The target was an antibiotic biosynthesis monooxygenase from Alphaproteobacteria.

Target sequence: MSKHALFLHHRTKPGARDAVQQVWQKHMQPAIEANEGHEVYVYSFGIGPDTICAFQVYGSAEDANAFLKIPAYLAYELEVAPLLDGPPHVEVLRPQWIKGKSFAQPGPVKL

Starting binder sequence: NREAREEVEALMDFFERTARQHVENYGLSERDIRELLQNYGEVIEEEAGKKWMREHGYSPEEEEEFYREFEREHRRRTRRVIRYYREIKRLRQ

Folding the sequences together gives this model.
Amino acid sequence: MSKHALFLHHRTKPGARDAVQQVWQKHMQPAIEANEGHEVYVYSFGIGPDTICAFQVYGSAEDANAFLKIPAYLAYELEVAPLLDGPPHVEVLRPQWIKGKSFAQPGPVKL
Amino acid sequence: NREAREEVEALMDFFERTARQHVENYGLSERDIRELLQNYGEVIEEEAGKKWMREHGYSPEEEEEFYREFEREHRRRTRRVIRYYREIKRLRQ
């Protein structure tokens, strides 16, 4: 069984990165948490102010393609589109080696 | 009901464009693309149908006409995306 990975690089409109994260937290985060097909998901802000990267590992290409078809992903795409500066750059990847530890989430965000 | 039709058309345009991007960016099968397009149709129907009918108080006849027109247009756009997918597949062989 070949693992399947995706790297997505999004550019947001100026000042919109926190709003993009809020849309992602509303739709994507719960769906990812519930999805057994996701083995790894890392949601990152770039060091610059207008970039977001998502790195994902799935157990198979079929699992990756299935996630693109769920209602939460479609809702995310519709709601987030006006906040982004064009479509993402997408790399489809075949992992050759993985090292991992147990991960703790980043600390709570204070409002 | 020109305003409601324009809103549905804009959603269909968005999802057709998005489907083409997915064809370009991911290794999807024709079945995957058809399922994606079916799911897009369901999202459009839910969002536009609920909003459109609640805000405008449509009769059962107007509702039936809406879904009939929507289904016809969705099939037409699906055919366009599948034709695009097959063209992309042919050019990449």
């Amino acid at each position: 069984m070949s693992k399947h990975a995706l790297f997505l690089h999004h550019r947001t409109k100026p000042g919109a990165r926190d709003a993009v994260q809020q849309v992602w937290q509303k739709h994507m985060q719960p769906a990812i948490e519930a999805n057994e097909g996701h083995e790894v998901y890392v949601y990152s802000f770039g060091i610059g102010p207008d970039t977001i990267c998502a790195f994902q590992v799935y157990g198979s290409a079929e699992d990756a393609n299935a996630f693109l078809k769920i209602p939460a992903y479609l809702a995310y795409e519709l709601e987030v589109a006006p906040l982004l500066d064009g479509p993402p750059h997408v790399e489809v990847l075949r992992p050759q080696w993985i090292k991992g530890k147990s991960f703790a989430q980043p600390g709570p965000v204070k409002l | 009901n020109r305003e409601a039709r324009e809103e549905v058309e804009a959603l269909m345009d968005f999802f057709e464009r998005t489907a083409r991007q997915h064809v370009e960016n991911y290794g999807l099968s024709e079945r995957d693309i058809r399922e994606l397009l079916q799911n897009y149709g369901e999202v459009i129907e839910e969002e536009a149908g609920k909003k459109w009918m609640r805000e405008h108080g449509y009769s059962p006849e107007e509702e039936e006409e809406f879904y009939r027109e929507f289904e016809r247009e969705h099939r037409r756009r699906t055919r366009r995306v599948i034709r695009y997918y097959r063209e992309i597949k042919r050019l990449r062989q």

All structures and binding changes described here came from computational prediction, and none was measured in the lab.

The first trial made the edit Ala10Lys, in the binder's first helix, and gave a predicted gain. Neither the alanine nor the longer, positively charged lysine made steady contact with the target, so the contacts did not explain the improvement. Lys10 was carried forward into the running best.

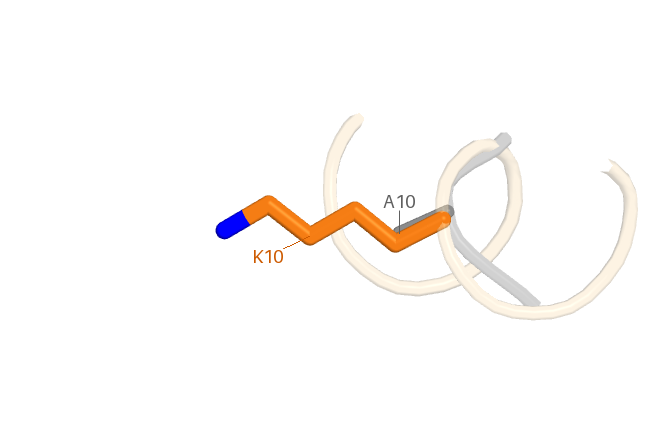
Ala10Lys, with the old binder overlaid on the new pose and no target residue near enough to draw; close-ups show the old side chain in gray, the new one in orange and target residues in blue. These views use one predicted model apiece and draw its polar contacts as dashes; the discussion ignores those that don't recur across predictions.

Trial 2 tested Leu28Phe, in the loop between the binder's first two helices, and the result was a large predicted loss. Leu28 had rested against the target's Asn65 and Leu68. With phenylalanine, which is also hydrophobic but larger and flatter, the binder could not be placed on the target with confidence. The position appeared sensitive to side-chain shape, at least with the rest of this binder unchanged. Leucine was retained.

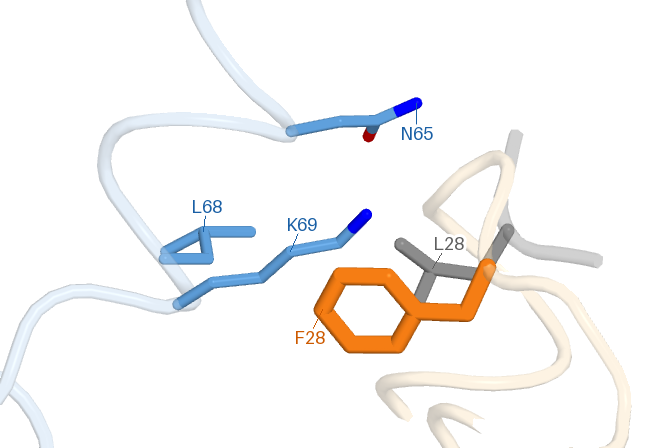
Leu28Phe beside target residues Asn65, Leu68 and Lys69.

Phe15Arg, Gly27Asn and Leu28Ile, combined in trial 3, produced a large predicted loss. In the running best, Phe15 on the first helix lay against the target's Glu77 and Leu78, while the Gly27 backbone hydrogen-bonded to target Asn65. The variant had no reliable bound pose. Putting a charge beside Leu78 or moving the branch point of side chain 28 could each have disturbed packing, but the effects could not be separated.

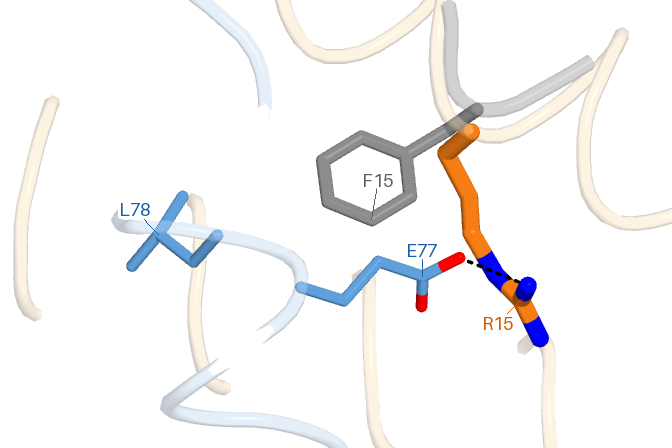
Phe15Arg with the target's Glu77 and Leu78.

Trial 4 brought together Glu7Lys, Gly27Asn and Val81Ala, for a predicted loss. Binder positions 7 and 81, in the first and third helices, had no steady target contact before or after. Asn27 kept the hydrogen bond to target Asn65, as a bond made through the backbone need not depend on the side chain. Elsewhere, binder Tyr40 stopped packing against target Glu77, although the contacts did not show which edit was responsible.

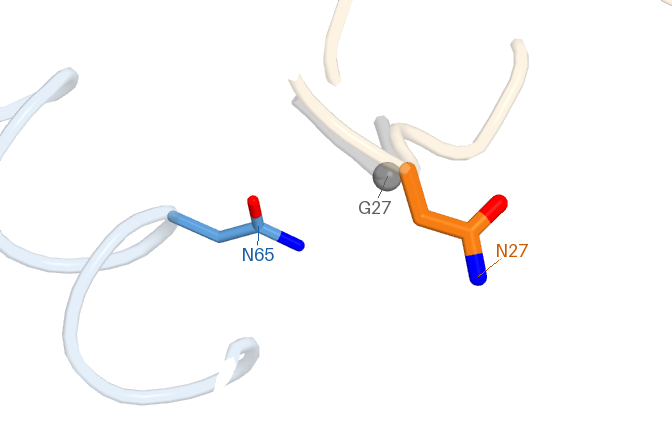
Gly27Asn next to the target's Asn65.

In trial 5, Arg20Lys, Gln21Trp and Asp32Glu led to a predicted loss. Binder position 20 stayed clear of the target. Trp21 preserved the glutamine's hydrogen bond to the backbone of target Pro88 and added packing against Pro87, Pro88 and Val90. On the binder's second helix, however, the longer Glu32 lay against target Asn65 and gave up the salt bridge that Asp32 had formed with Lys69. Binder Phe14 also moved from the target's Leu84, Gly86 and Pro87 to Glu77 and Leu78. The added aromatic surface may not have offset these disruptions.

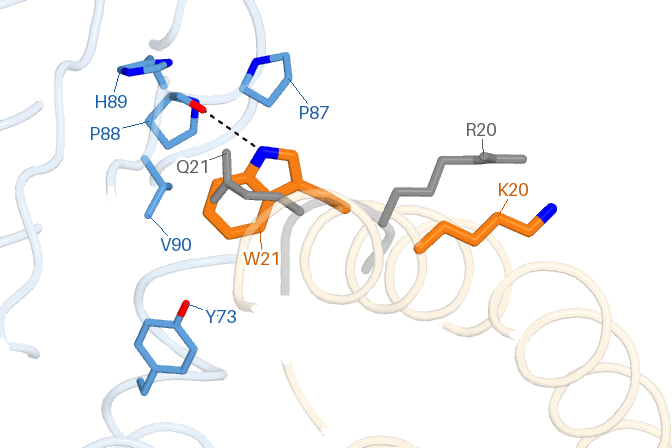
Gln21Trp and Arg20Lys with target residues Tyr73, Pro87, Pro88, His89 and Val90.

A large predicted loss followed from Gln21Glu, Leu28Ala and Leu36Gln in trial 6, and the bound arrangement became uncertain. Glutamate lacks the amide that probably let binder Gln21 donate a hydrogen bond to the target's Pro88 backbone. Alanine removes most of the side chain that had covered target Asn65 and Leu68. Either change was a plausible cause, whereas Leu36, on the binder's second helix, had no steady target contact to lose.

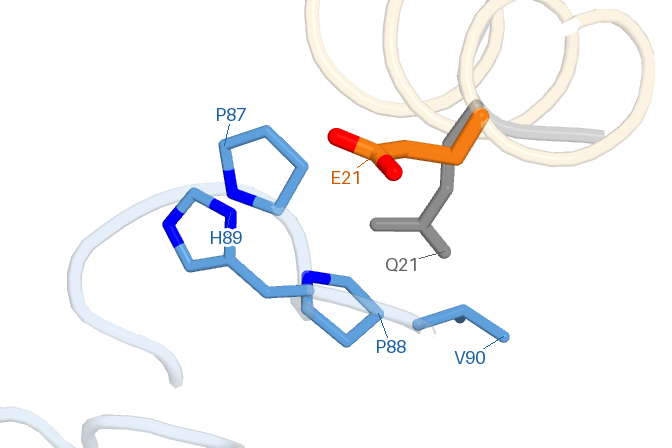
Gln21Glu near the target's Pro87, Pro88, His89 and Val90.

Trial 7 combined Leu28Phe, Leu36Lys and Glu47Arg and left predicted binding essentially unchanged. This time Phe28 found a place against the target's Leu68 and Lys69, and Lys36 reached the Leu68 backbone with a hydrogen bond. Further along the binder's second helix, Arg47 only grazed target Leu78 and Glu79, where Glu47 had packed against Leu78. The contrast with trial 2 suggested that the accompanying edits compensated for the phenylalanine. The running best was kept.

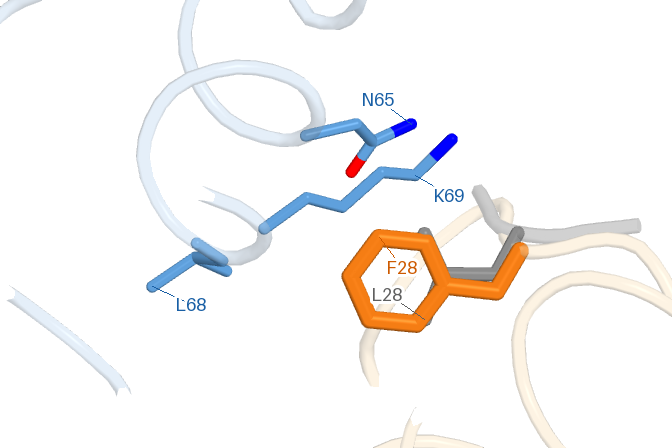
Leu28Phe among target residues Asn65, Leu68 and Lys69.

The edits of trial 8 were Phe15Met, Leu28Gln and Asn39Arg, and they caused a large predicted loss. No dependable pose emerged. The binder had given up the ring that met target Glu77 and Leu78, the nonpolar side chain that met Leu68, and the compact second-helix residue that met Leu74. A poorer match to these target leucines was a reasonable inference, though no single edit could be blamed.

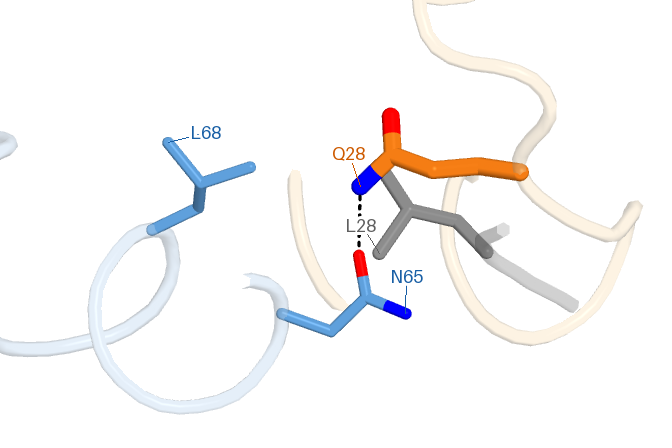
Leu28Gln alongside the target's Asn65 and Leu68.

Leu11Ile, Thr18Val and Asn25Gly, all in the binder's first helix, gave a predicted loss in trial 9. Positions 11 and 18 had touched the target only lightly, and their replacements did so even less. Asn25 had packed against Val90 and Val92 on a target strand, which glycine, having no side chain, scarcely reached. The pose shifted, with binder His22 engaging target Tyr73 and binder Phe14 leaving the target loop around Pro87 for Leu78. Reduced coverage of the valines, or glycine's tendency to loosen helices, may have contributed.

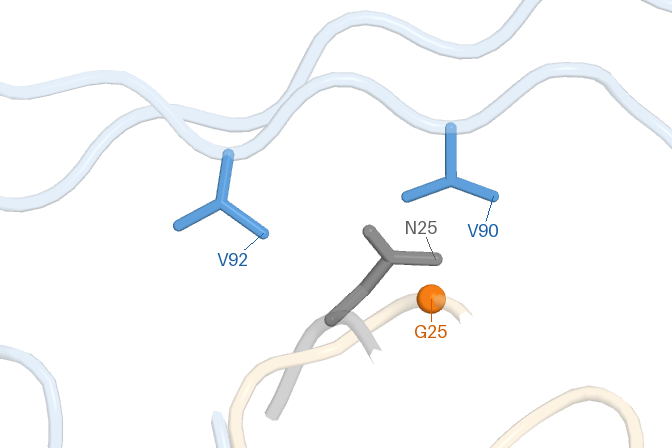
Asn25Gly opposite target residues Val90 and Val92.

Trial 10 introduced Arg17Met, Tyr26Arg and Leu28Glu, with a large predicted loss. Arg17, on the binder's first helix, had lain against target Pro87. In the binder loop, Tyr26 had fitted against the target's Leu6, Ala64 and Leu68, sharing the last with Leu28. The variant could not be positioned confidently. Charged groups are costly to bury, so placing them over this largely nonpolar patch was a likely contributor.

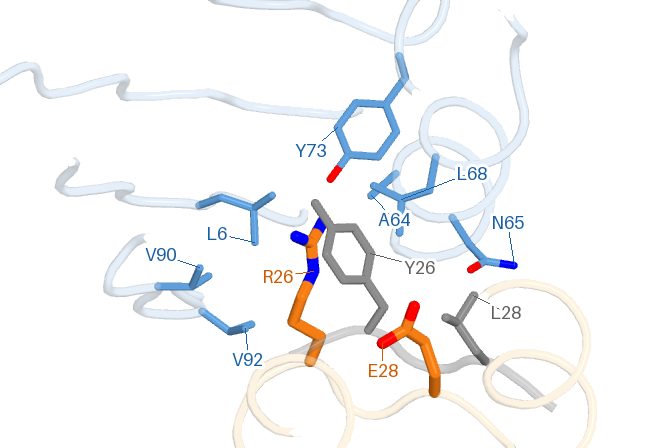
Tyr26Arg and Leu28Glu with the target's Leu6, Ala64, Asn65, Leu68, Tyr73, Val90 and Val92.

For Phe15His, Arg17Ile and Tyr26Gln in trial 11, the prediction was a large loss, and the binder's placement was unresolved. Leu28 was intact here, so retaining it was not sufficient. Smaller, more polar residues had replaced the binder rings that met target Leu78 and the Leu6–Leu68 patch, which probably reduced hydrophobic burial. The change at position 17, beside target Pro87, could also have mattered.

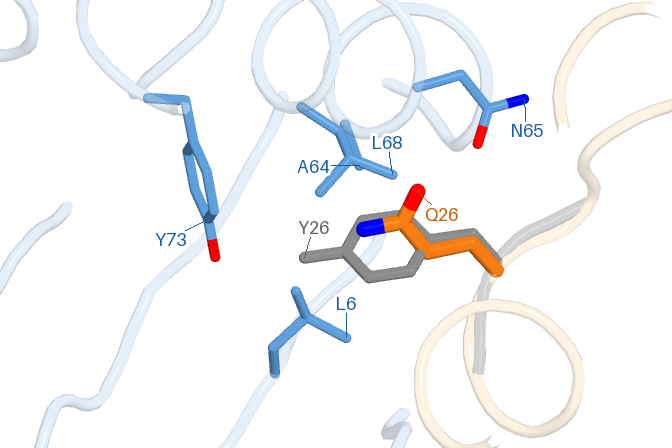
Tyr26Gln with target residues Leu6, Ala64, Asn65, Leu68 and Tyr73, the variant overlaid on the earlier design's pose.

Trial 12, comprising Tyr26His, Leu28Met and Asp32Leu, came out as a large predicted loss with no trustworthy pose. Histidine retained a ring at binder position 26 and methionine a nonpolar chain at 28, but neither has the shape of the residue that had packed on target Leu68. Leucine at 32 could not form the salt bridge to target Lys69. These neighboring interactions may have been weakened together.

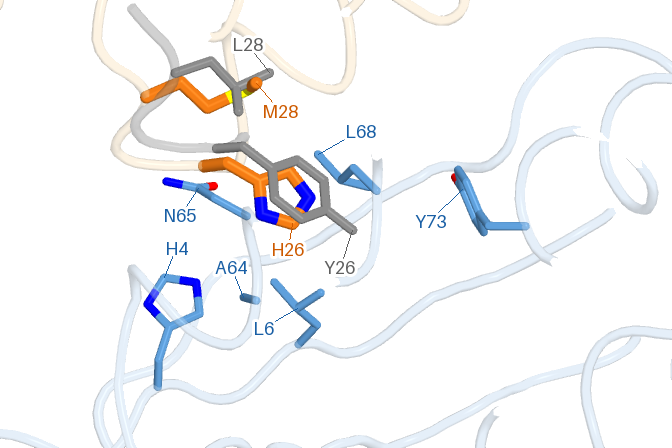
Tyr26His and Leu28Met near the target's His4, Leu6, Ala64, Asn65, Leu68 and Tyr73.

In trial 13, Leu11Val, His22Phe and Tyr40Phe yielded a predicted gain. Val11 lost the leucine's marginal contact with target Ala81. Binder His22, in the first helix, and Tyr40, in the second, had both hydrogen-bonded to target Glu77, which phenylalanine cannot do. Instead, Phe22 packed against the target's Tyr73, Leu74 and Glu77, while Phe40 stayed on Leu74.

The pose shifted as well. Binder Phe14 moved from the target loop onto Leu78, Tyr26 reached target Val90, and Asp32 gained a hydrogen bond to target Asn65. The bonds to Glu77 thus appeared dispensable, perhaps because the new pose covered nonpolar surface better. All three edits entered the running best.

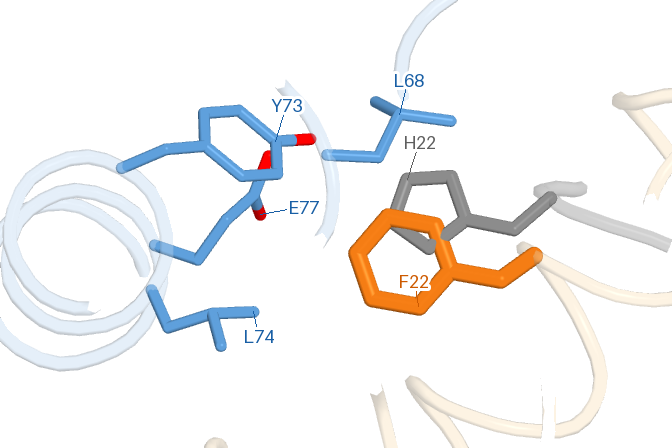
His22Phe with target residues Leu68, Tyr73, Leu74 and Glu77.

Trial 14 applied Leu28Met, Asn39Ala and Glu47Tyr to this design and returned a large predicted loss. The binding geometry could no longer be established. Alanine could not supply the side-chain hydrogen bonding available to binder Asn39, which had bonded to the backbone of target Lys69. Methionine altered the surface facing target Asn65 and Leu68, and tyrosine added bulk beside Leu78. Their individual effects remained unknown.

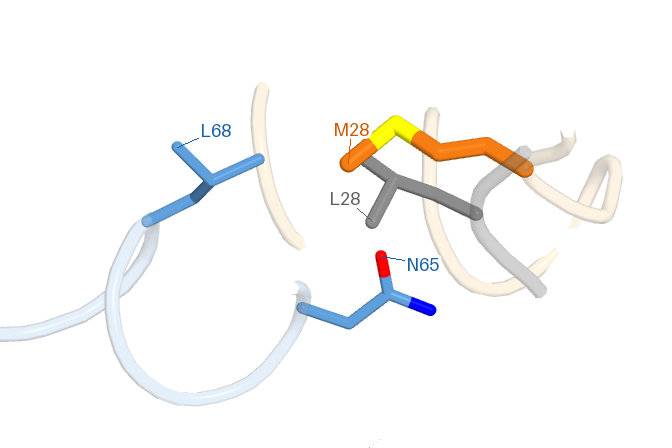
Leu28Met beside the target's Asn65 and Leu68.

Phe14Asp, Asp32Glu and Ile44Thr made up trial 15, which showed a large predicted loss and no credible pose. Binder Phe14 had covered target Leu78 and Ala81, and Ile44 had met Leu78 from the second helix, so both replacements brought polar groups to a hydrophobic spot. Asp32 had engaged both Asn65 and Lys69 of the target. Glutamate also featured in the predicted loss of trial 5, hinting that length mattered at this position as well as charge.

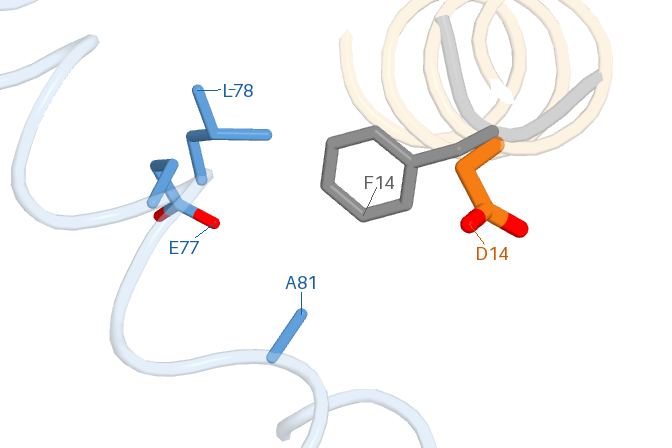
Phe14Asp with target residues Glu77, Leu78 and Ala81, the variant overlaid on the earlier design's pose.

Trial 16 combined Phe22His, Leu36Phe and Lys89Gln, and the outcome was a large predicted gain. The restored binder His22 packed against target Tyr73 and hydrogen-bonded to it, a different role from its earlier bond to Glu77. Binder Leu36 had by now come to touch target Leu68 and Leu74, and Phe36 settled on Leu74 alone, which Phe40 also contacted. Position 89, in the binder's third helix, remained off the interface. A polar partner for Tyr73 and broader cover for Leu74 could both have helped, but neither was tested alone. The three edits were carried forward.

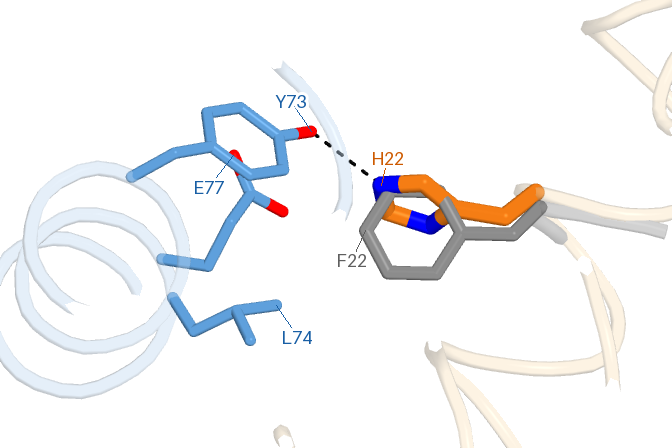
Phe22His with the target's Tyr73, Leu74 and Glu77.

With Gly27Asn, Leu28Phe and Glu47Met, trial 17 produced no appreciable predicted change. Asn27 maintained the backbone hydrogen bond to target Asn65, and Phe28 took over the leucine's packing on Asn65 and Leu68. Met47 spread across the target's Ala75, Leu78 and Glu79, while binder Glu35 stopped packing against target Lys69. As in trial 7, phenylalanine at 28 was tolerated alongside other edits without a net benefit. The running best stood.

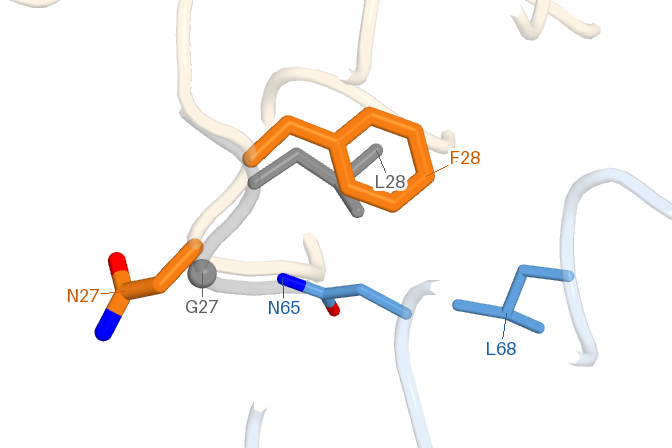
Leu28Phe and Gly27Asn next to target residues Asn65 and Leu68.

Trial 18 tested Phe14Ala, Tyr26His and Phe40Glu, which resulted in a large predicted loss and left the pose in doubt. Each edit replaced a large aromatic binder residue: Phe14 on target Leu78 and Ala81, Tyr26 on Leu6, Leu68 and Val90, and Phe40 on Leu74. The smaller or more polar substitutes probably left these hydrophobic surfaces poorly covered.

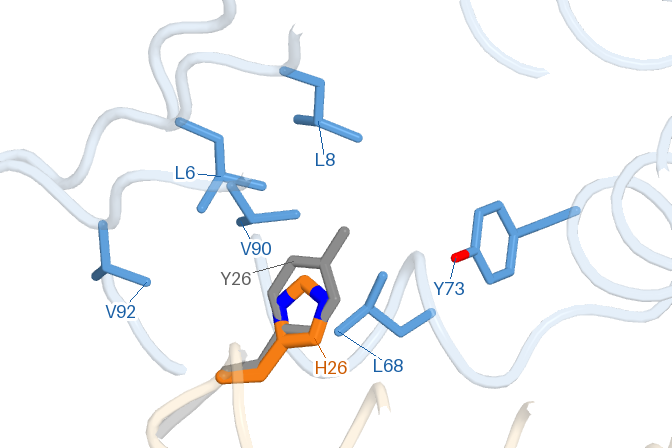
Tyr26His with the target's Leu6, Leu8, Leu68, Tyr73, Val90 and Val92, the variant overlaid on the earlier design's pose.

The best design overall came from trial 16. It carried Ala10Lys, Leu11Val, Leu36Phe, Tyr40Phe and Lys89Gln, with position 22 back at its original histidine. It showed a large predicted gain over the starting binder, and its interface was modelled with confidence.

Final binder sequence: NREAREEVEKVMDFFERTARQHVENYGLSERDIREFLQNFGEVIEEEAGKKWMREHGYSPEEEEEFYREFEREHRRRTRRVIRYYREIQRLRQ

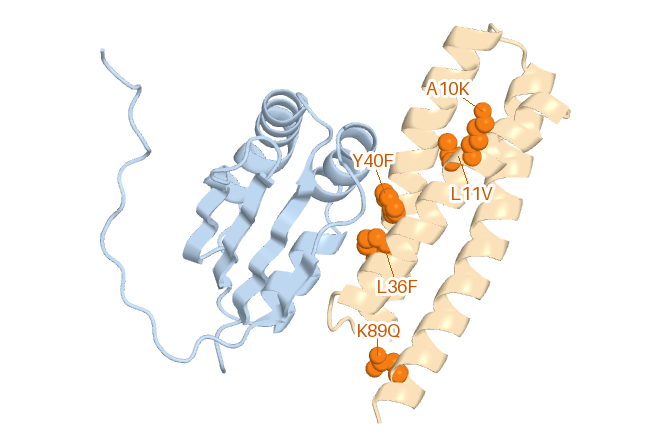
The whole final complex, with the target in pale blue, the binder in pale orange and side chains that differ from the start as orange spheres.

The predictions favored a binder that covered the target's exposed leucines with well-fitted hydrophobic side chains. In the binder loop, that meant Tyr26 against target Leu6, Leu68 and Val90, and Leu28 against Asn65 and Leu68. On the helices, it meant Phe36, Phe40 and Val43 around target Leu74, and Phe14 and Ile44 on Leu78. Binder Gln21 and Asn25 extended the interface to target Pro87 and Val90.

The favored polar contacts bordered this surface. The binder's Gly27 backbone and short, acidic Asp32 hydrogen-bonded to target Asn65, while Asp32 and Glu35 formed salt bridges with Lys69. Binder Asn39 bonded to the Lys69 backbone, and His22 to target Tyr73. Hydrogen bonds to target Glu77 did not appear necessary.

The predictions disfavored variants with small, polar or charged replacements for binder Phe14, Tyr26 or Phe40, and those that replaced Phe15 or Asp32, although these edits always came with others. Leucine was the safest choice at 28, where phenylalanine was tolerated only in certain combinations and every other substitute accompanied a large predicted loss. Added bulk at 21 or wider contact at 47 brought no predicted gain in the combinations tried, so the results favored preserving the loop's fit and its neighboring polar bonds over simply enlarging the interface.